Engineer: A phenylalanine lies amid aromatic and charged side chains at this site on our target, a bacterial DUF533 domain-containing protein.

The target sequence: MAIRLDSIAPSLAASYWGAPTSRRERATRLACELAVRGTGLAGPEVTAALEALRTSTPDRPSLRSDMERLAARLDDEYFRLDNPGREDMRQAALQTFSKARAASALTFALSSDDSQLHEAIYEAVIAMDDPSTVIQSLETALGPGD

The starting 88-residue minibinder: GMSEEEKVKEIEETLEYRLGENPKIAYIQKSGDFGKKYLKMLFDFIKELGLSEELFEKMKKKLIELFKEKFPEFAEKYDVEEIVKELE

Here is the predicted structure of the unmutated complex.
Amino acid sequence: MAIRLDSIAPSLAASYWGAPTSRRERATRLACELAVRGTGLAGPEVTAALEALRTSTPDRPSLRSDMERLAARLDDEYFRLDNPGREDMRQAALQTFSKARAASALTFALSSDDSQLHEAIYEAVIAMDDPSTVIQSLETALGPGD
Amino acid sequence: GMSEEEKVKEIEETLEYRLGENPKIAYIQKSGDFGKKYLKMLFDFIKELGLSEELFEKMKKKLIELFKEKFPEFAEKYDVEEIVKELE
Repeated sequence: MAIRLDSIAPSLAASYWGAPTSRRERATRLACELAVRGTGLAGPEVTAALEALRTSTPDRPSLRSDMERLAARLDDEYFRLDNPGREDMRQAALQTFSKARAASALTFALSSDDSQLHEAIYEAVIAMDDPSTVIQSLETALGPGD
Repeated sequence: GMSEEEKVKEIEETLEYRLGENPKIAYIQKSGDFGKKYLKMLFDFIKELGLSEELFEKMKKKLIELFKEKFPEFAEKYDVEEIVKELE
């Protein structure tokens, strides 16, 4: 089955499909944690969203909605900052894009539809400056051995 | 200030930069909403320079051609020409 993750990490995608749901969930939580830490995405809503991945909570739909709005706001900010001819804003735009990807990863991860977990992983990998290290960590999380 | 020749050069250099080596290429290609917004950003840049109608049409066509060339999976799923027409 072709998914967006195949386009950037085909070995990781294969490991994902070979793993049971519990390992997919573990890898997704790790992906979100790495993306949030690596991008510097912060705030009480982000902290709450990460905790909601670890524990069952009635707040998941509300937190997903919060993360969706945050991702949309960060994407809008990215397009405002990413202005051709403004090299002084280029780094800030890229940082904002990366934060938007981390928020989007959380949005997919908080979905009640566990078929969305590979989308969360895709967004998280895109968020990171060093995708190879993150991909390797996620392959380990998907594998047997815990 | 810029002459029409300088505006065209600015557009060509910007398109080469944004559509050449771009770390966001994979994401643009794989996200329809984000890709449409990226196309809009480039279109608005061209429009805001205030070219003559003839040169504007030429630069608009160049944007469409390069965008379709760079993002073939996007272009297979979305009509790039129609999106640009709707932005006008």

Analyst: That is target Phe97, which meets binder Lys24 from a loop, Tyr27 from helix 2 and Phe34 from helix 3. However plausible, these structures and binding effects are all computed, not measured.

Engineer: Would arginine in place of the binder's Lys24, with isoleucine in place of Lys37, strengthen its grip?

Analyst: No, the predicted grip is far weaker. Lys24 rests on target Phe97, while Lys37, in helix 3, pairs with target Asp76. Isoleucine cannot form that salt bridge, but without a reliable pose neither change can be singled out.

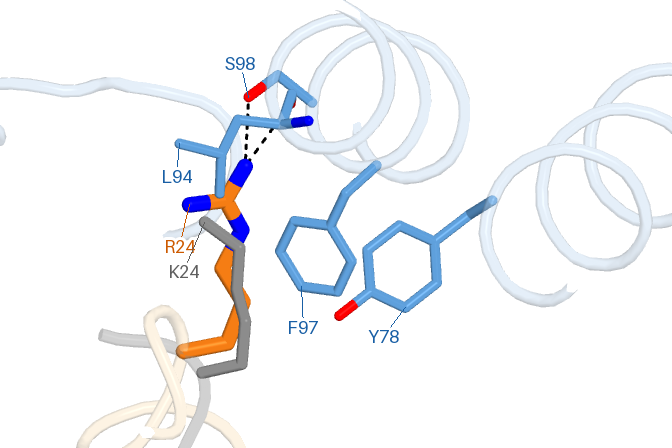
Arginine in place of Lys24, with the old side chain gray, the new orange, and target Tyr78, Leu94 and Phe97 blue. Only one of the repeated predictions is pictured each time, with dashes for its possible hydrogen bonds; some don't hold up in repeat predictions, and the text doesn't count them.

Engineer: Would a variant with valine in place of both Tyr27 and Lys37 be preferred?

Analyst: No, the start is predicted to bind far better. Tyr27 nestles among target Phe97, Tyr122 and Ile126 and hydrogen-bonds to target Arg101 and Glu123. The variant's placement is uncertain, but valine probably replaces neither that reach nor Lys37's charge.

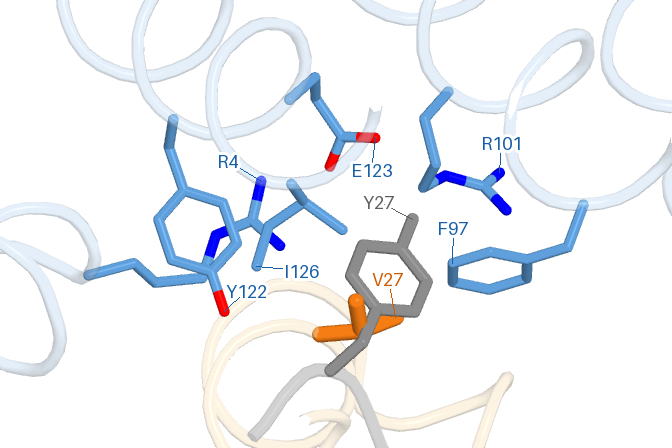
Valine in place of Tyr27, overlaid on the earlier pose, near target Phe97, Arg101 and Glu123.

Engineer: Is leucine in place of Tyr27, with valine in place of Phe45, a downgrade?

Analyst: Yes, a large predicted downgrade, with no dependable docking. Two rings disappear, including the helix 3 ring against target Pro84, and either loss could matter.

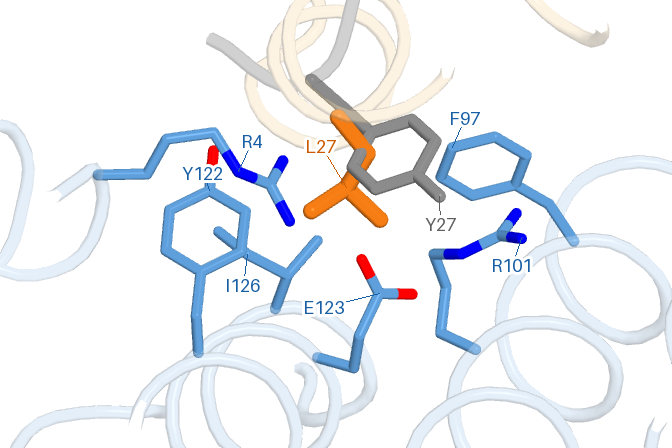
Leucine in place of Tyr27, near target Phe97 and Tyr122.

Engineer: Would glutamate in place of Lys30 and arginine in place of Lys37 tighten the grip?

Analyst: Yes, predicted binding strengthens, and both enter the running best. Position 30, in helix 2, still touches target Arg4 and gains hydrogen bonds to target Ser7 and Tyr122. An acid plausibly suits that positive neighbour better. Arg37 keeps target Phe79 but lacks the salt bridge here, and binder Arg18 loses its backbone bond to target Asn83. Neither change earns sole credit.

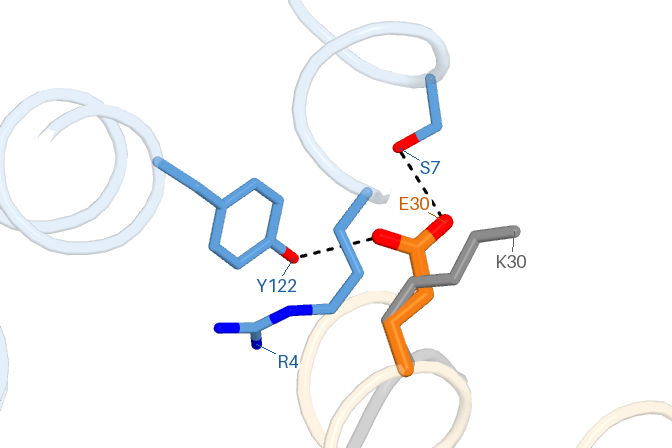
Glutamate in place of Lys30, near target Arg4, Ser7 and Tyr122.

Engineer: Would threonine in place of Phe34, with histidine in place of Arg37, beat the running best?

Analyst: No, the running best is expected to bind far better. Phe34 lies against target Tyr78, Phe79 and Phe97, with Arg37 also on Phe79. No trustworthy pose emerges; threonine may be too small for that aromatic cluster.

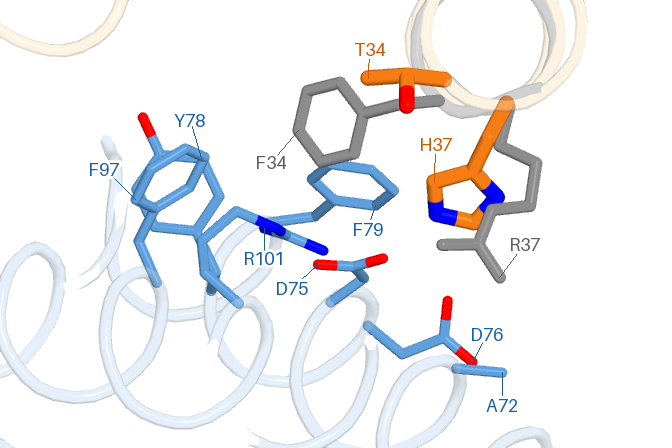
Threonine and histidine in place of Phe34 and Arg37, overlaid on the earlier pose, near target Asp76, Phe79 and Phe97.

Engineer: Should threonine in place of Arg18, with glutamine in place of Tyr27, count as a downgrade?

Analyst: Yes, a steep one in the predictions. Position 18, in helix 1, gives up only marginal contacts, but Gln27 merely grazes target Ile126, suggesting the missing ring costs more. Binder Glu30 also loses its hydrogen bonds, though Tyr17 gains contact with target Arg90.

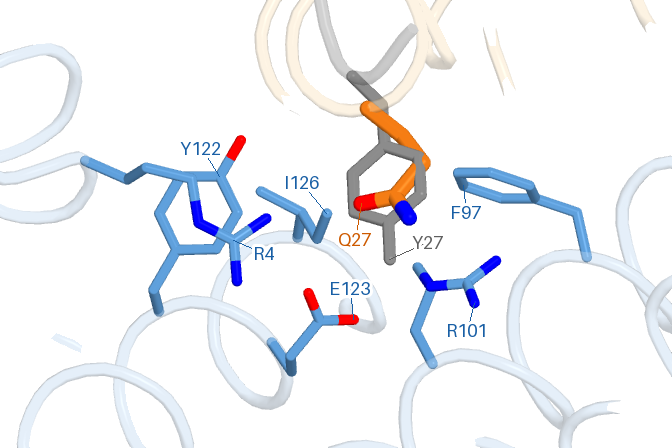
Glutamine in place of Tyr27, near target Arg101, Glu123 and Ile126.

Engineer: Would isoleucine in place of Phe34 and phenylalanine in place of Tyr38 strengthen binding?

Analyst: No, modelled binding weakens greatly, leaving no clear pose. Both original rings contact target Phe79 from helix 3. Isoleucine lacks a flat face for aromatic packing, although Tyr38's lost hydroxyl could also matter.

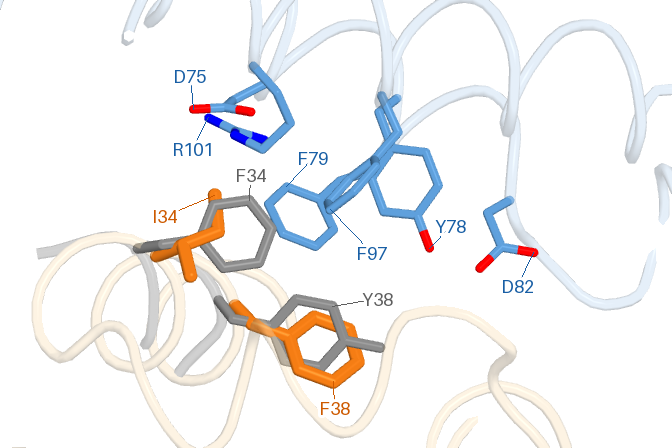
Isoleucine and phenylalanine in place of Phe34 and Tyr38, near target Tyr78, Phe79 and Phe97.

Engineer: Would isoleucine in place of Tyr27, with arginine in place of Glu30, be preferred?

Analyst: No, predictions strongly favor the running best. The variant cannot be placed reliably. It removes tyrosine's ring and hydroxyl and would put positive charge beside target Arg4, both plausible penalties.

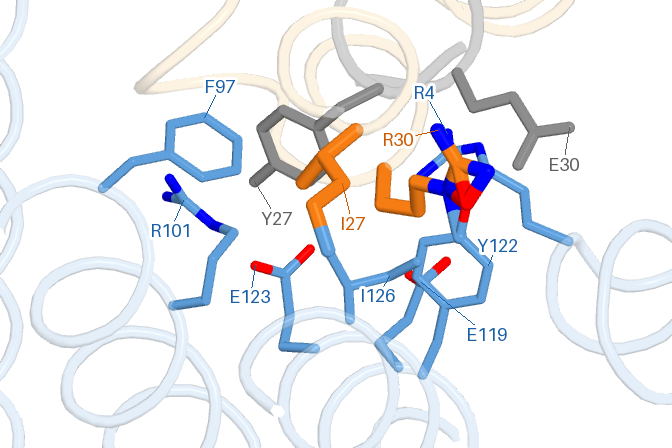
Isoleucine and arginine in place of Tyr27 and Glu30, near target Arg4, Tyr122 and Glu123.

Engineer: Is phenylalanine in place of Tyr17, with glutamine in place of Phe34, a step down?

Analyst: Yes, a predicted downgrade. In helix 1, Phe17 reaches target Arg90, which Tyr17 does not steadily touch here. Gln34 hydrogen-bonds to target Asp75 and retains Phe79, but leaves Tyr78 and Phe97. Binder Tyr27 loses its hydrogen bonds too, so Phe34 may help position it.

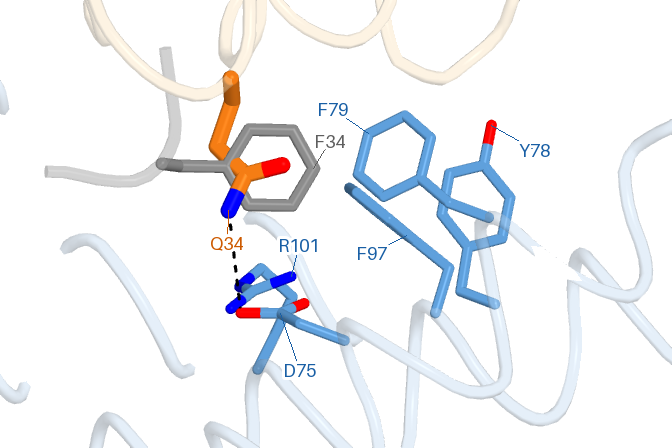
Glutamine in place of Phe34, near target Asp75, Phe79 and Phe97.

Engineer: Would phenylalanine in place of Lys24 and asparagine in place of Arg37 improve the grip?

Analyst: No, predicted binding stays roughly level, so neither is kept. Phe24 adds target Tyr78 and Leu94 to the Phe97 contact, and Asn37 still meets target Phe79. The extra packing brings no evident net benefit.

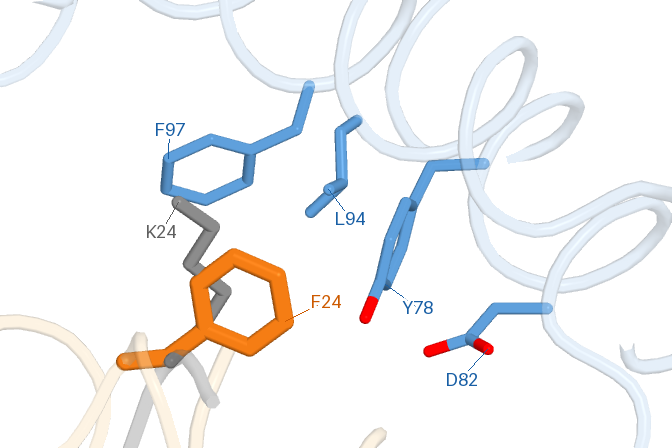
Phenylalanine in place of Lys24, near target Tyr78, Leu94 and Phe97.

Engineer: Would arginine in place of Lys24, with proline in place of Phe34, engage the target better?

Analyst: No, computed binding is far poorer, with no settled pose. Both original residues touch target Phe97. Proline removes the aromatic ring and may disturb helix 3, while arginine's own effect remains unresolved.

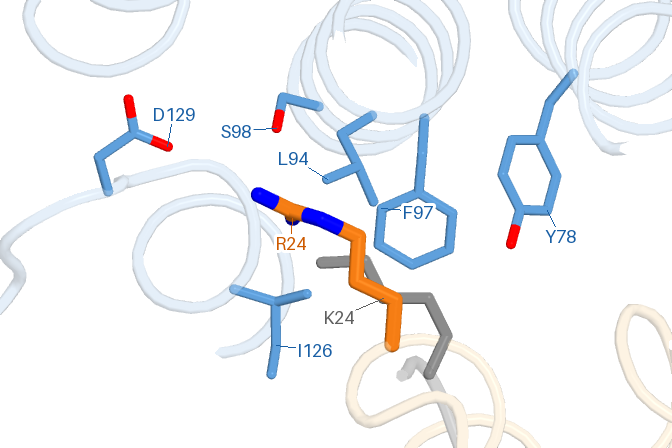
Arginine in place of Lys24, overlaid on the earlier pose, near target Phe97, Ser98 and Asp129.

Engineer: Is serine in place of Arg18, with asparagine in place of Ser31, a downgrade?

Analyst: No, a predicted upgrade, and both join the running best. Ser18 brushes target Pro84 and Gly85 instead of Asp82 and Asn83; loop position 31, previously without steady contact, skims target Arg4. Such light touches explain little. The binder may seat better overall, since its Tyr17, Lys24 and Leu42 gain target Arg90, Tyr78 and Pro84, respectively.

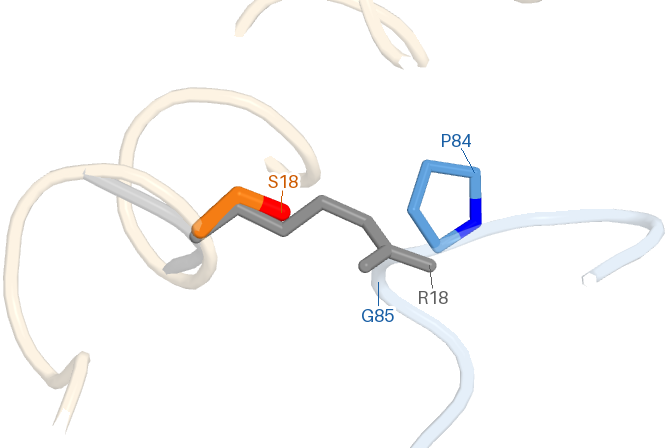
Serine in place of Arg18, with the old binder overlaid on the new pose, near target Pro84 and Gly85.

Engineer: Would leucine in place of Glu30 and asparagine in place of Ser52 strengthen the hold?

Analyst: No, the predicted hold weakens. Leucine keeps target Arg4 and Tyr122 but cannot hydrogen-bond to Ser7, a likely cost. Loop position 52 has no lasting contact either way. Binder Met41 and Leu42 also leave target Pro84.

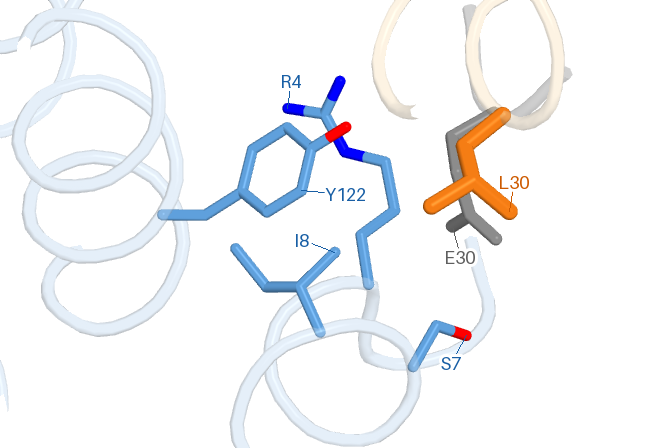
Leucine in place of Glu30, near target Arg4, Ser7 and Tyr122.

Engineer: Would threonine in place of Glu10, with glutamate in place of Tyr17, be preferred?

Analyst: No, the running best is predicted to bind better. Glu10's hydrogen bond to target Asn83 and Tyr17's packing against target Arg90 both vanish, probably loosening helix 1.

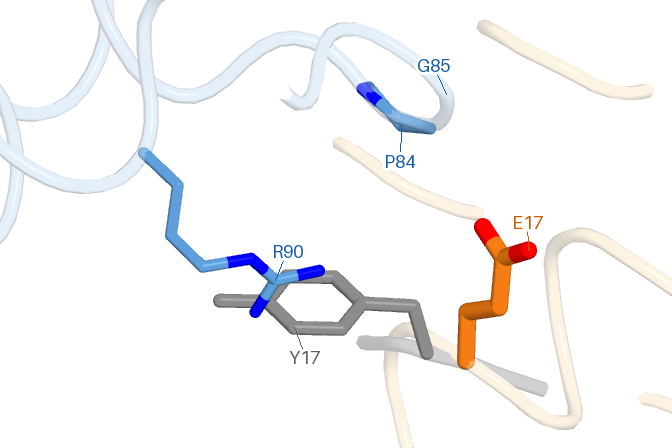
Glutamate in place of Tyr17, near target Pro84 and Arg90.

Engineer: Should arginine in place of Tyr17, with valine in place of Met41, be considered a downgrade?

Analyst: Yes, as modelled. Arg17 trades target Arg90 for a salt bridge with target Glu87. Val41, in helix 3, retains target Phe79 and Pro84, but binder Leu42 slips off Pro84. The contacts leave the cause unclear.

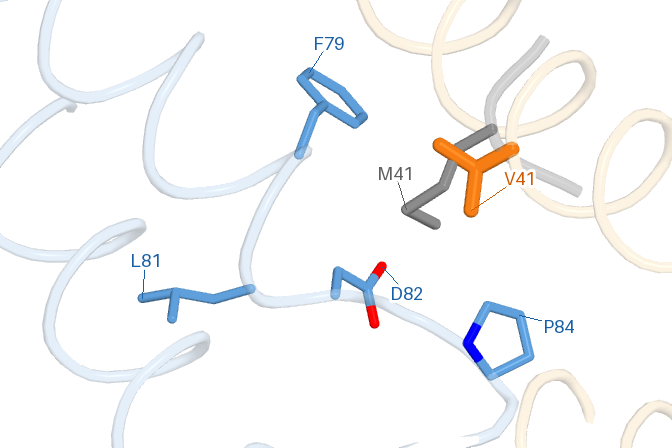
Valine in place of Met41, near target Phe79 and Pro84.

Engineer: Would glutamine in place of Tyr17 and tryptophan in place of Tyr27 strengthen the grip?

Analyst: No, predicted binding falls sharply. Tryptophan preserves the packing and the hydrogen bond to target Glu123, but not that to Arg101, perhaps because its ring nitrogen only donates, whereas a hydroxyl also accepts. Gln17 shifts from target Arg90 to Glu87. Binder Lys24 exchanges target Tyr78 for polar links to Ser98 and Asp129.

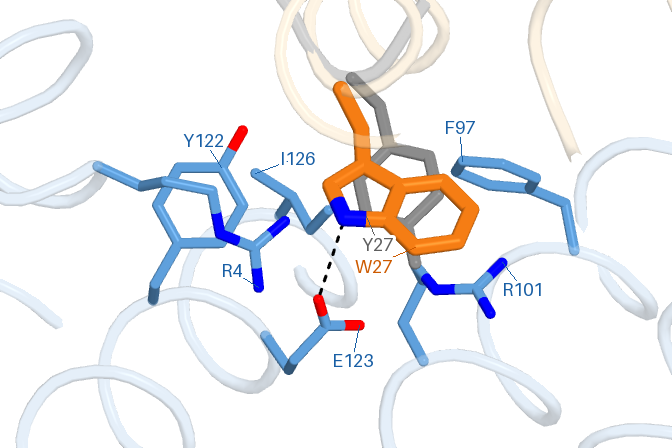
Tryptophan in place of Tyr27, near target Arg101 and Glu123.

Engineer: Would valine in place of Pro23, with glutamate in place of Asn31, be preferred?

Analyst: No, the running best is expected to bind far better. Glu31 turns a faint contact with target Arg4 into a salt bridge, but Val23 scarcely reaches target Leu94, where proline rests, and binder Leu42 leaves target Pro84. Proline's rigidity may help shape its loop.

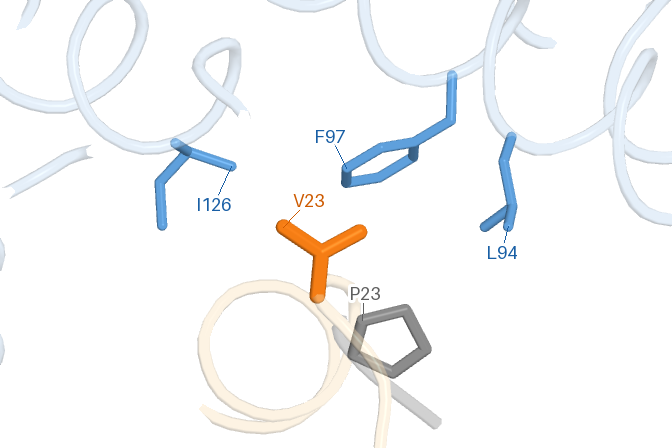
Valine in place of Pro23, near target Leu94 and Phe97.

Engineer: Which design is best overall?

Analyst: The one carrying Ser18, Glu30, Asn31 and Arg37. It is predicted to bind far better than the start, with a confidently modelled interface in which Arg37 does pair with target Asp76.

Its sequence: GMSEEEKVKEIEETLEYSLGENPKIAYIQENGDFGKRYLKMLFDFIKELGLSEELFEKMKKKLIELFKEKFPEFAEKYDVEEIVKELE

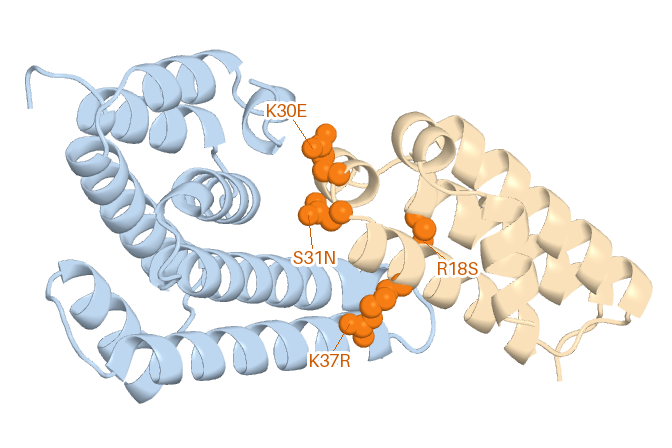
The final complex, with the target pale blue, the binder pale orange and side chains differing from the start as orange spheres.

Engineer: What does this target want from a binder?

Analyst: Changes come in pairs, so individual preferences are inferred. The predictions favor tyrosine at binder position 27, bonding to target Arg101 and Glu123, and phenylalanine at 34 against the aromatic cluster. They favor glutamate at 30 near target Arg4 and Ser7, arginine at 37, though asparagine is tolerated alongside Phe24, and serine at 18 together with asparagine at 31.

Around these, binder Glu10 bonds to target Asn83, Tyr17 and Pro23 cover target Arg90 and Leu94, and helix 3 lays hydrophobic side chains over target Phe79 and Pro84. The predictions argue against replacing Tyr27, even with tryptophan, removing Phe34's ring, putting a positive or greasy side chain at 30, or trading established packing for a new salt bridge.